Target, human Toll-like receptor 5 (TLR5): YKYDAYLCFSSKDFTWVQNALLKHLDTQYSDQNRFNLCFEERDFVPGENRIANIQDAIWNSRKIVCLVSRHFLRDGWCLEAFSYAQGRCLSDLNSALIMVVVGSLSQYQLMKHQSIRGFVQKQQYLRWPEDLQDVGWFLHKLSQQI

Starting nanobody: EVQLVESGGGLVQPGGSLRLSCAASGFTFSDYHMGWFRQAPGQEREFVALIAMHGGFTLYSDSAKGRFTISRDNAKNTVYLQMNSLKPEDTGVYFCAAVEYMYDAEQEYDYWGQGTQVTVSS

Modelled complex:
Amino acid sequence: YKYDAYLCFSSKDFTWVQNALLKHLDTQYSDQNRFNLCFEERDFVPGENRIANIQDAIWNSRKIVCLVSRHFLRDGWCLEAFSYAQGRCLSDLNSALIMVVVGSLSQYQLMKHQSIRGFVQKQQYLRWPEDLQDVGWFLHKLSQQI
Amino acid sequence: EVQLVESGGGLVQPGGSLRLSCAASGFTFSDYHMGWFRQAPGQEREFVALIAMHGGFTLYSDSAKGRFTISRDNAKNTVYLQMNSLKPEDTGVYFCAAVEYMYDAEQEYDYWGQGTQVTVSS
């Protein structure tokens, strides 16, 4: 694989993703970090079809991390990417798709979205912590799943 | 329209107490972490206190620990700062702030109030 993980998120969440995740996980942000990550704002090919870039990122990445926020759920491209990544996971027998819930989204709110419903029903997701004291533990846990 | 409106500031003698309030509207208050910041003239805004969206986690600056208590009432869409044992160094404009996705107490917040003046002098 070209990448350890593709981070799928709404562009409205980019500042949070950069400061909360990329600075701690991505090797291009620091040589002390563990992973070669892919994300749209840096790694997508300008001028290509967006869905083609998403499909290439999913197939060229060992893991797919979907950062499910209210913005993610309002973005049809994010939901399509989630569905496409699920299709890849069926062929691999391993769960390559990691779902992370960000913000105050209840299980009932998540269940309203068909694309993610299977993961939500099985409680197959991580939740970004409310407590800053738990952030380090969360990043360790996410790193273990990648 | 999002609004954060601080109140409860004023003039107080050293050793005195004040309770600040911040009334929120225009967003779902229980989905947001709330913070208090302060700024003295000619200085940068500094972190004072933070409370998580459901109230289970609080954090204080070194200068606020043991003297200030942050609390929130999600039914009233209000966050409070109880300030005890006030010192002249606590003088400044106190701002309420809200953020949905928290990774650091001193991060950029999504919404800011206009501030309320606190003056501690004899």

The site on TLR5 combines helix residues, including Trp16, Asn19, Ala20, Arg70, His71 and Leu132, with strand residue Val102 and loops carrying Ser69, Gly103, Ser104 and Trp128 through Asp131. Both chains are numbered sequentially, without an antibody scheme. All structures and binding effects here are computed, and none has been checked by experiment.

What happens with tryptophan in place of Glu100 and leucine in place of Met102, both in the nanobody's CDR3? Predicted binding is far weaker than for the starting design. Originally, Glu100 forms a salt bridge with target Arg70, while Met102 lies against target Leu132 and hydrogen-bonds through its backbone to Trp128. The variant has no reliable placement; losing the charge pair may contribute.

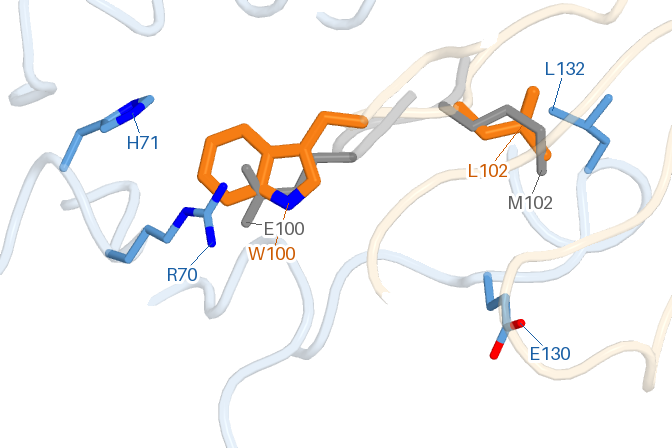
Trp100 and Leu102 (orange) and the old side chains (gray) appear with target Arg70, His71, Glu130 and Leu132 (blue). Only one of the repeated predictions is pictured each time, with dashes for its possible hydrogen bonds; the text follows the consensus of the predictions, so the two can differ.

How about tyrosine in place of both Asp31 (CDR1) and His54 (CDR2), with isoleucine in place of Asp104 (CDR3)? The modelled interface deteriorates sharply, so the starting design remains the current lead. There, Asp31 pairs with target Arg70 and hydrogen-bonds to Ser104, His54 hydrogen-bonds to target Glu130, and Asp104 grazes target Leu132. Disrupted polar contacts could explain why no dependable pose emerges.

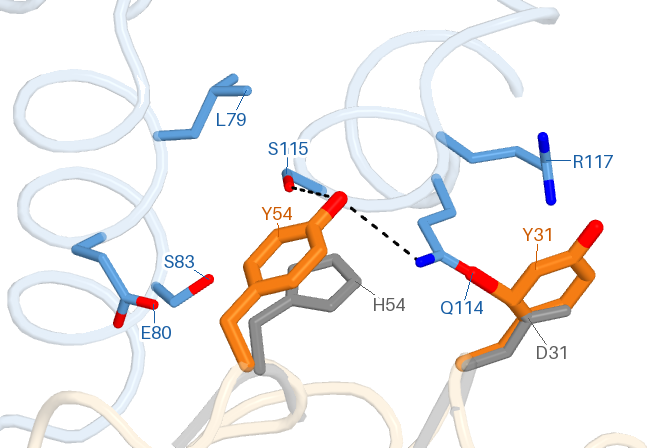
An overlay shows the Tyr31 and Tyr54 substitutions with target residues including Glu80, Gln114 and Arg117.

What follows from serine in place of Ala52, phenylalanine in place of Met53 and tyrosine in place of Phe57, all in CDR2? Predicted binding is stronger, and all three carry forward. Ser52 rests against target Glu130, which alanine hardly reaches. Phe53 keeps methionine's contacts with target Ser104 and Glu130, while Tyr57 retains target Asp131 and Leu132 but loses Gln133. Elsewhere, binder Tyr101 gains target His71, and binder His33 eases off Glu130. Hydroxyl groups may suit this acidic loop, though no single substitution can take the credit.

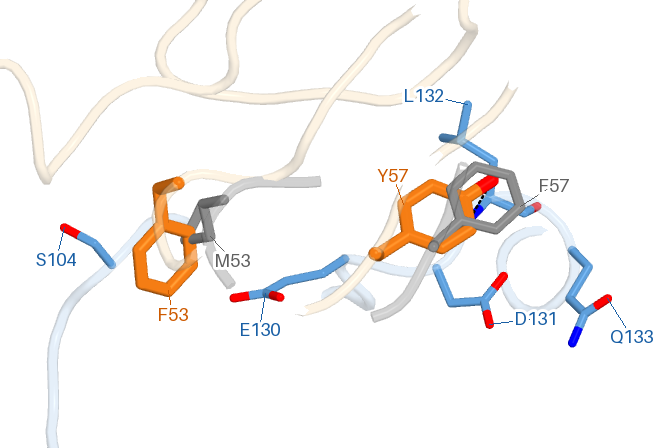
The Phe53 and Tyr57 substitutions appear with target Ser104 and Glu130 through Gln133.

What does methionine in place of Leu59 do in CDR2? Predicted binding is probably weaker, and leucine stays. Either residue only brushes target Leu132. Binder Leu50 gains contact with Leu132 while binder Tyr101 loses target Ser69, an exchange that does not clearly explain the result.

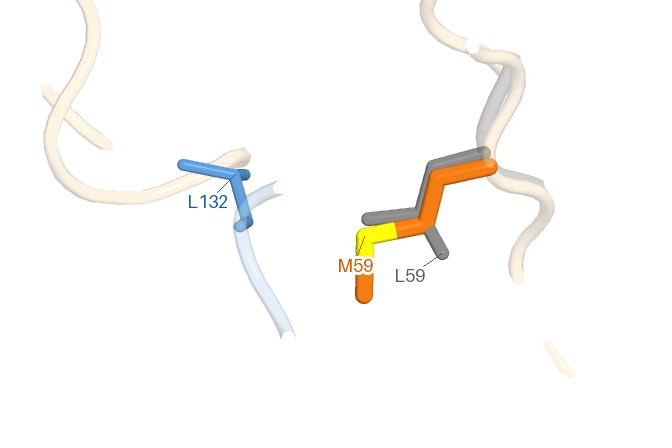
Methionine in place of Leu59 is shown with target Leu132.

How does the design fare with leucine in place of Ser52 and phenylalanine in place of Tyr57? Predicted binding is about the same, and the current lead stands. The nanobody sits differently, however. Position 52 leaves target Glu130 to skim Ser83, Gln86 and Leu90, and position 57 trades target Asp131 and Leu132 for Glu80, Ser83 and Tyr84. The result therefore says little about tolerance at the original site.

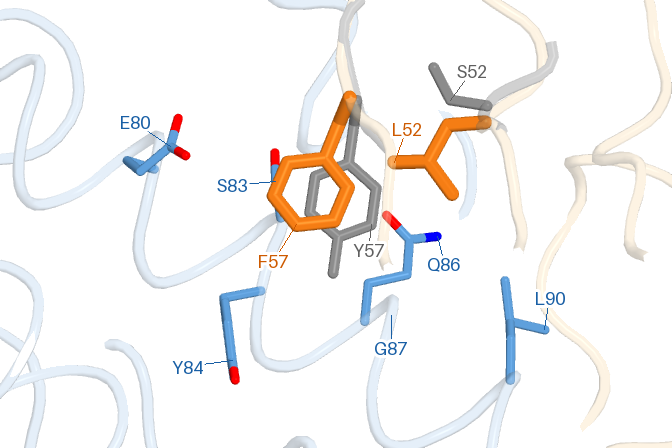
An overlay shows the Leu52 and Phe57 substitutions with target residues including Glu80, Ser83 and Tyr84.

What about phenylalanine in place of Tyr57 with glutamine in place of Met102? The modelled interface deteriorates greatly, leaving no trustworthy pose. Both original residues lean on target Leu132, and polar glutamine may be a poor partner for that hydrophobic side chain, although its effect is not isolated.

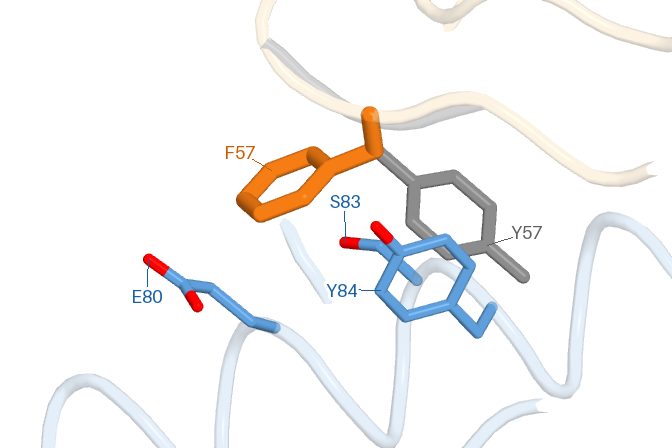
The Phe57 substitution is overlaid beside target Glu80, Ser83 and Tyr84.

And phenylalanine in place of Tyr57 with histidine in place of Tyr101, in CDR3? Predicted binding is much weaker. In the current lead, Tyr101 spans target Trp16, Ser69, His71, Val102 and Gly103. A smaller, more polar ring might fill that space poorly, but the variant's placement is too uncertain to tell.

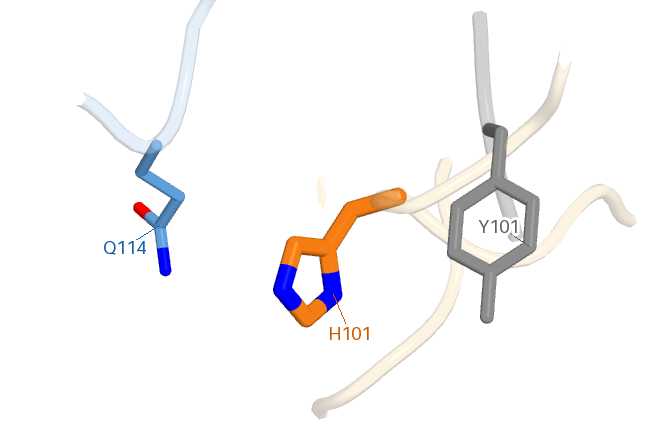
An overlay shows the His101 substitution with target Gln114.

What comes of threonine in place of Ser52 with phenylalanine in place of Tyr57? Predicted binding is far weaker, with no convincing pose. Threonine's extra methyl could crowd target Glu130, and phenylalanine removes a hydroxyl from the ring beside target Asp131. Since the starting design engages this site with Phe57, that residue alone need not prevent docking.

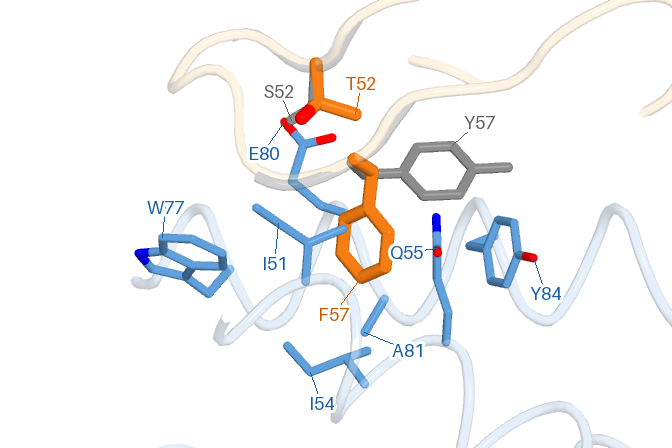
The Thr52 and Phe57 substitutions are overlaid with target residues including Trp77, Glu80 and Tyr84.

What is the effect of tyrosine in place of His33, in CDR1? The modelled interface improves, making this the current lead. Histidine scarcely meets target Glu130, whereas tyrosine lies against it and hydrogen-bonds to its backbone, plausibly through longer reach. Binder Tyr101 also gains a hydrogen bond to the target Arg70 backbone while losing contact with His71, and the backbone of binder Met102 gains one to target Trp16.

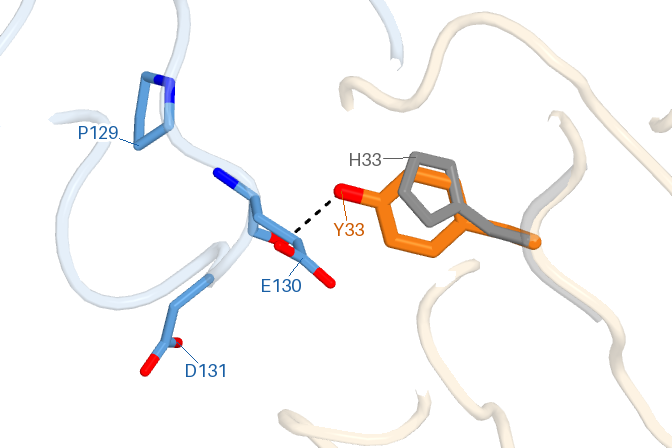
The Tyr33 substitution appears with target Pro129, Glu130 and Asp131.

How does methionine in place of the nanobody's Asp104 compare? Predicted binding is much weaker, and the variant cannot be placed reliably. Aspartate makes only glancing contact with target Leu132, so the contacts do not explain the loss. It may help shape CDR3.

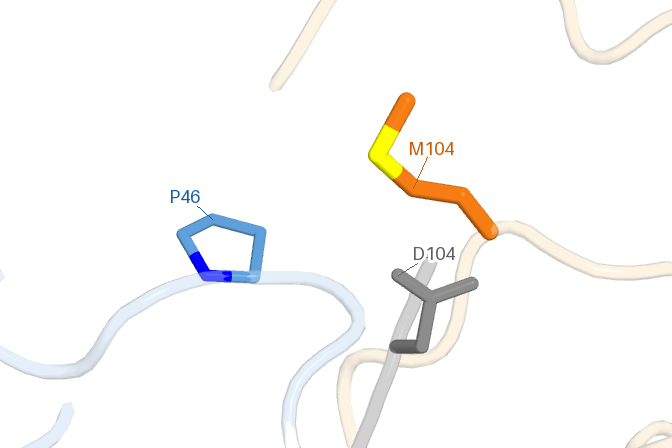
An overlay shows the Met104 substitution with target Pro46.

What happens with serine in place of His54, in CDR2? Predicted binding is stronger, and serine joins the current lead. By this stage histidine has little contact with target Glu130; serine hydrogen-bonds to it through both side chain and backbone. Binder Tyr57 also settles against Glu130, suggesting that the smaller residue lets the loop approach more closely.

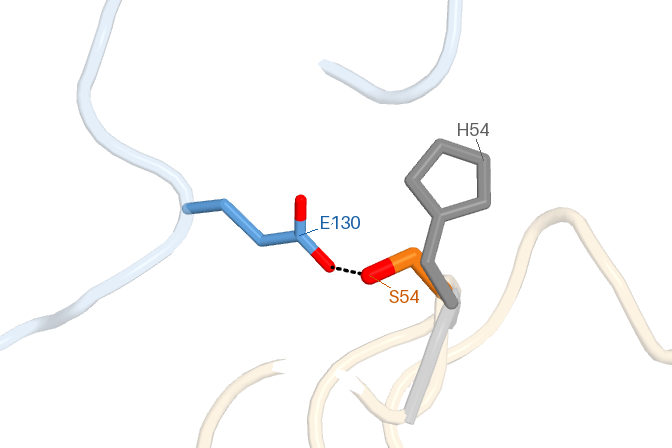
Serine in place of His54 is shown with target Glu130.

What does phenylalanine in place of Met102 bring? The modelled interface deteriorates. The residue keeps its contact with target Leu132 and its backbone hydrogen bond to Trp128, but loses the bond to Trp16. Although binder Asp31 gains packing against target Arg70, binder Tyr57 and Tyr103 lose target Glu130 and Ala20, respectively. The rigid ring may shift how the nanobody sits.

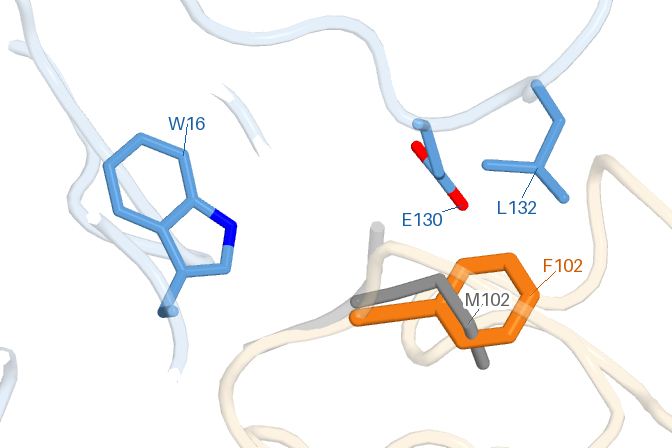
The Phe102 substitution appears with target Trp16, Glu130 and Leu132.

And lysine in place of Met102? Predicted binding is far weaker, and no credible pose results. Lysine is long and flexible like methionine, but its charge is probably costly beside hydrophobic target Leu132.

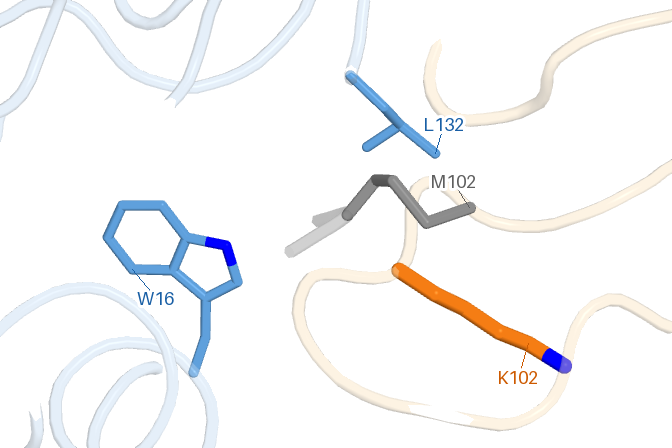
The Lys102 substitution appears with target Trp16 and Leu132.

What results from glutamate in place of Ser54, aspartate in place of Glu100 and glycine in place of Met102? The modelled interface deteriorates severely. Glu54 loses serine's hydrogen bonds to target Glu130. Asp100 keeps the salt bridge to target Arg70 and adds a hydrogen bond to His71, but sits near the like charge of Asp13. Gly102 retains the backbone bond to target Trp128 while losing Trp16 and Leu132. New contacts between binder Tyr32 and target Arg70 apparently fail to compensate, and the three effects cannot be separated.

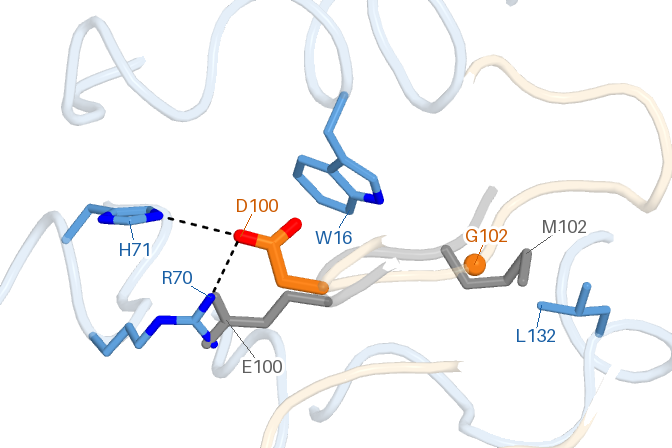
The Asp100 and Gly102 substitutions appear with target Trp16, Arg70, His71 and Leu132.

The best design overall carries Tyr33, Ser52, Phe53, Ser54 and Tyr57, with far stronger predicted binding than the start: EVQLVESGGGLVQPGGSLRLSCAASGFTFSDYYMGWFRQAPGQEREFVALISFSGGYTLYSDSAKGRFTISRDNAKNTVYLQMNSLKPEDTGVYFCAAVEYMYDAEQEYDYWGQGTQVTVSS

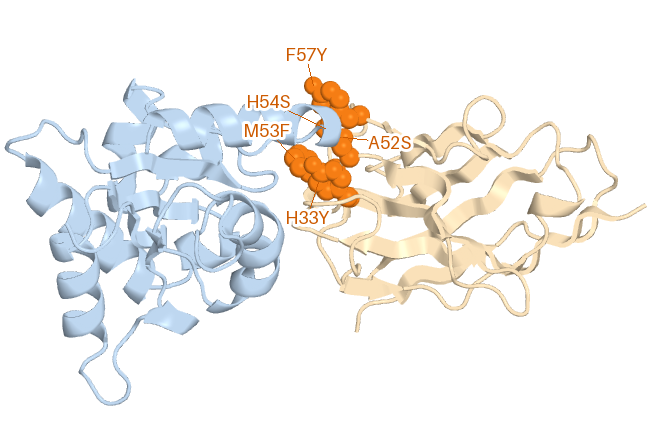
The final complex shows TLR5 in pale blue, the nanobody in pale orange and its substituted side chains as orange spheres.

The predictions favor a binder that surrounds target Glu130 with hydrogen-bond donors: tyrosine at 33 and small serines at 52 and 54, flanked by aromatic Phe53 and Tyr57. Acidic Asp31 and Glu100 pair with target Arg70, while the rings of Tyr101 and Tyr103 cover the surface around target Trp16. At binder position 102, flexible, uncharged methionine is preferred to phenylalanine or lysine. The models also favor keeping the binder's Asp104 and, less certainly, avoiding bulk at 54 or negative charge near target Asp13.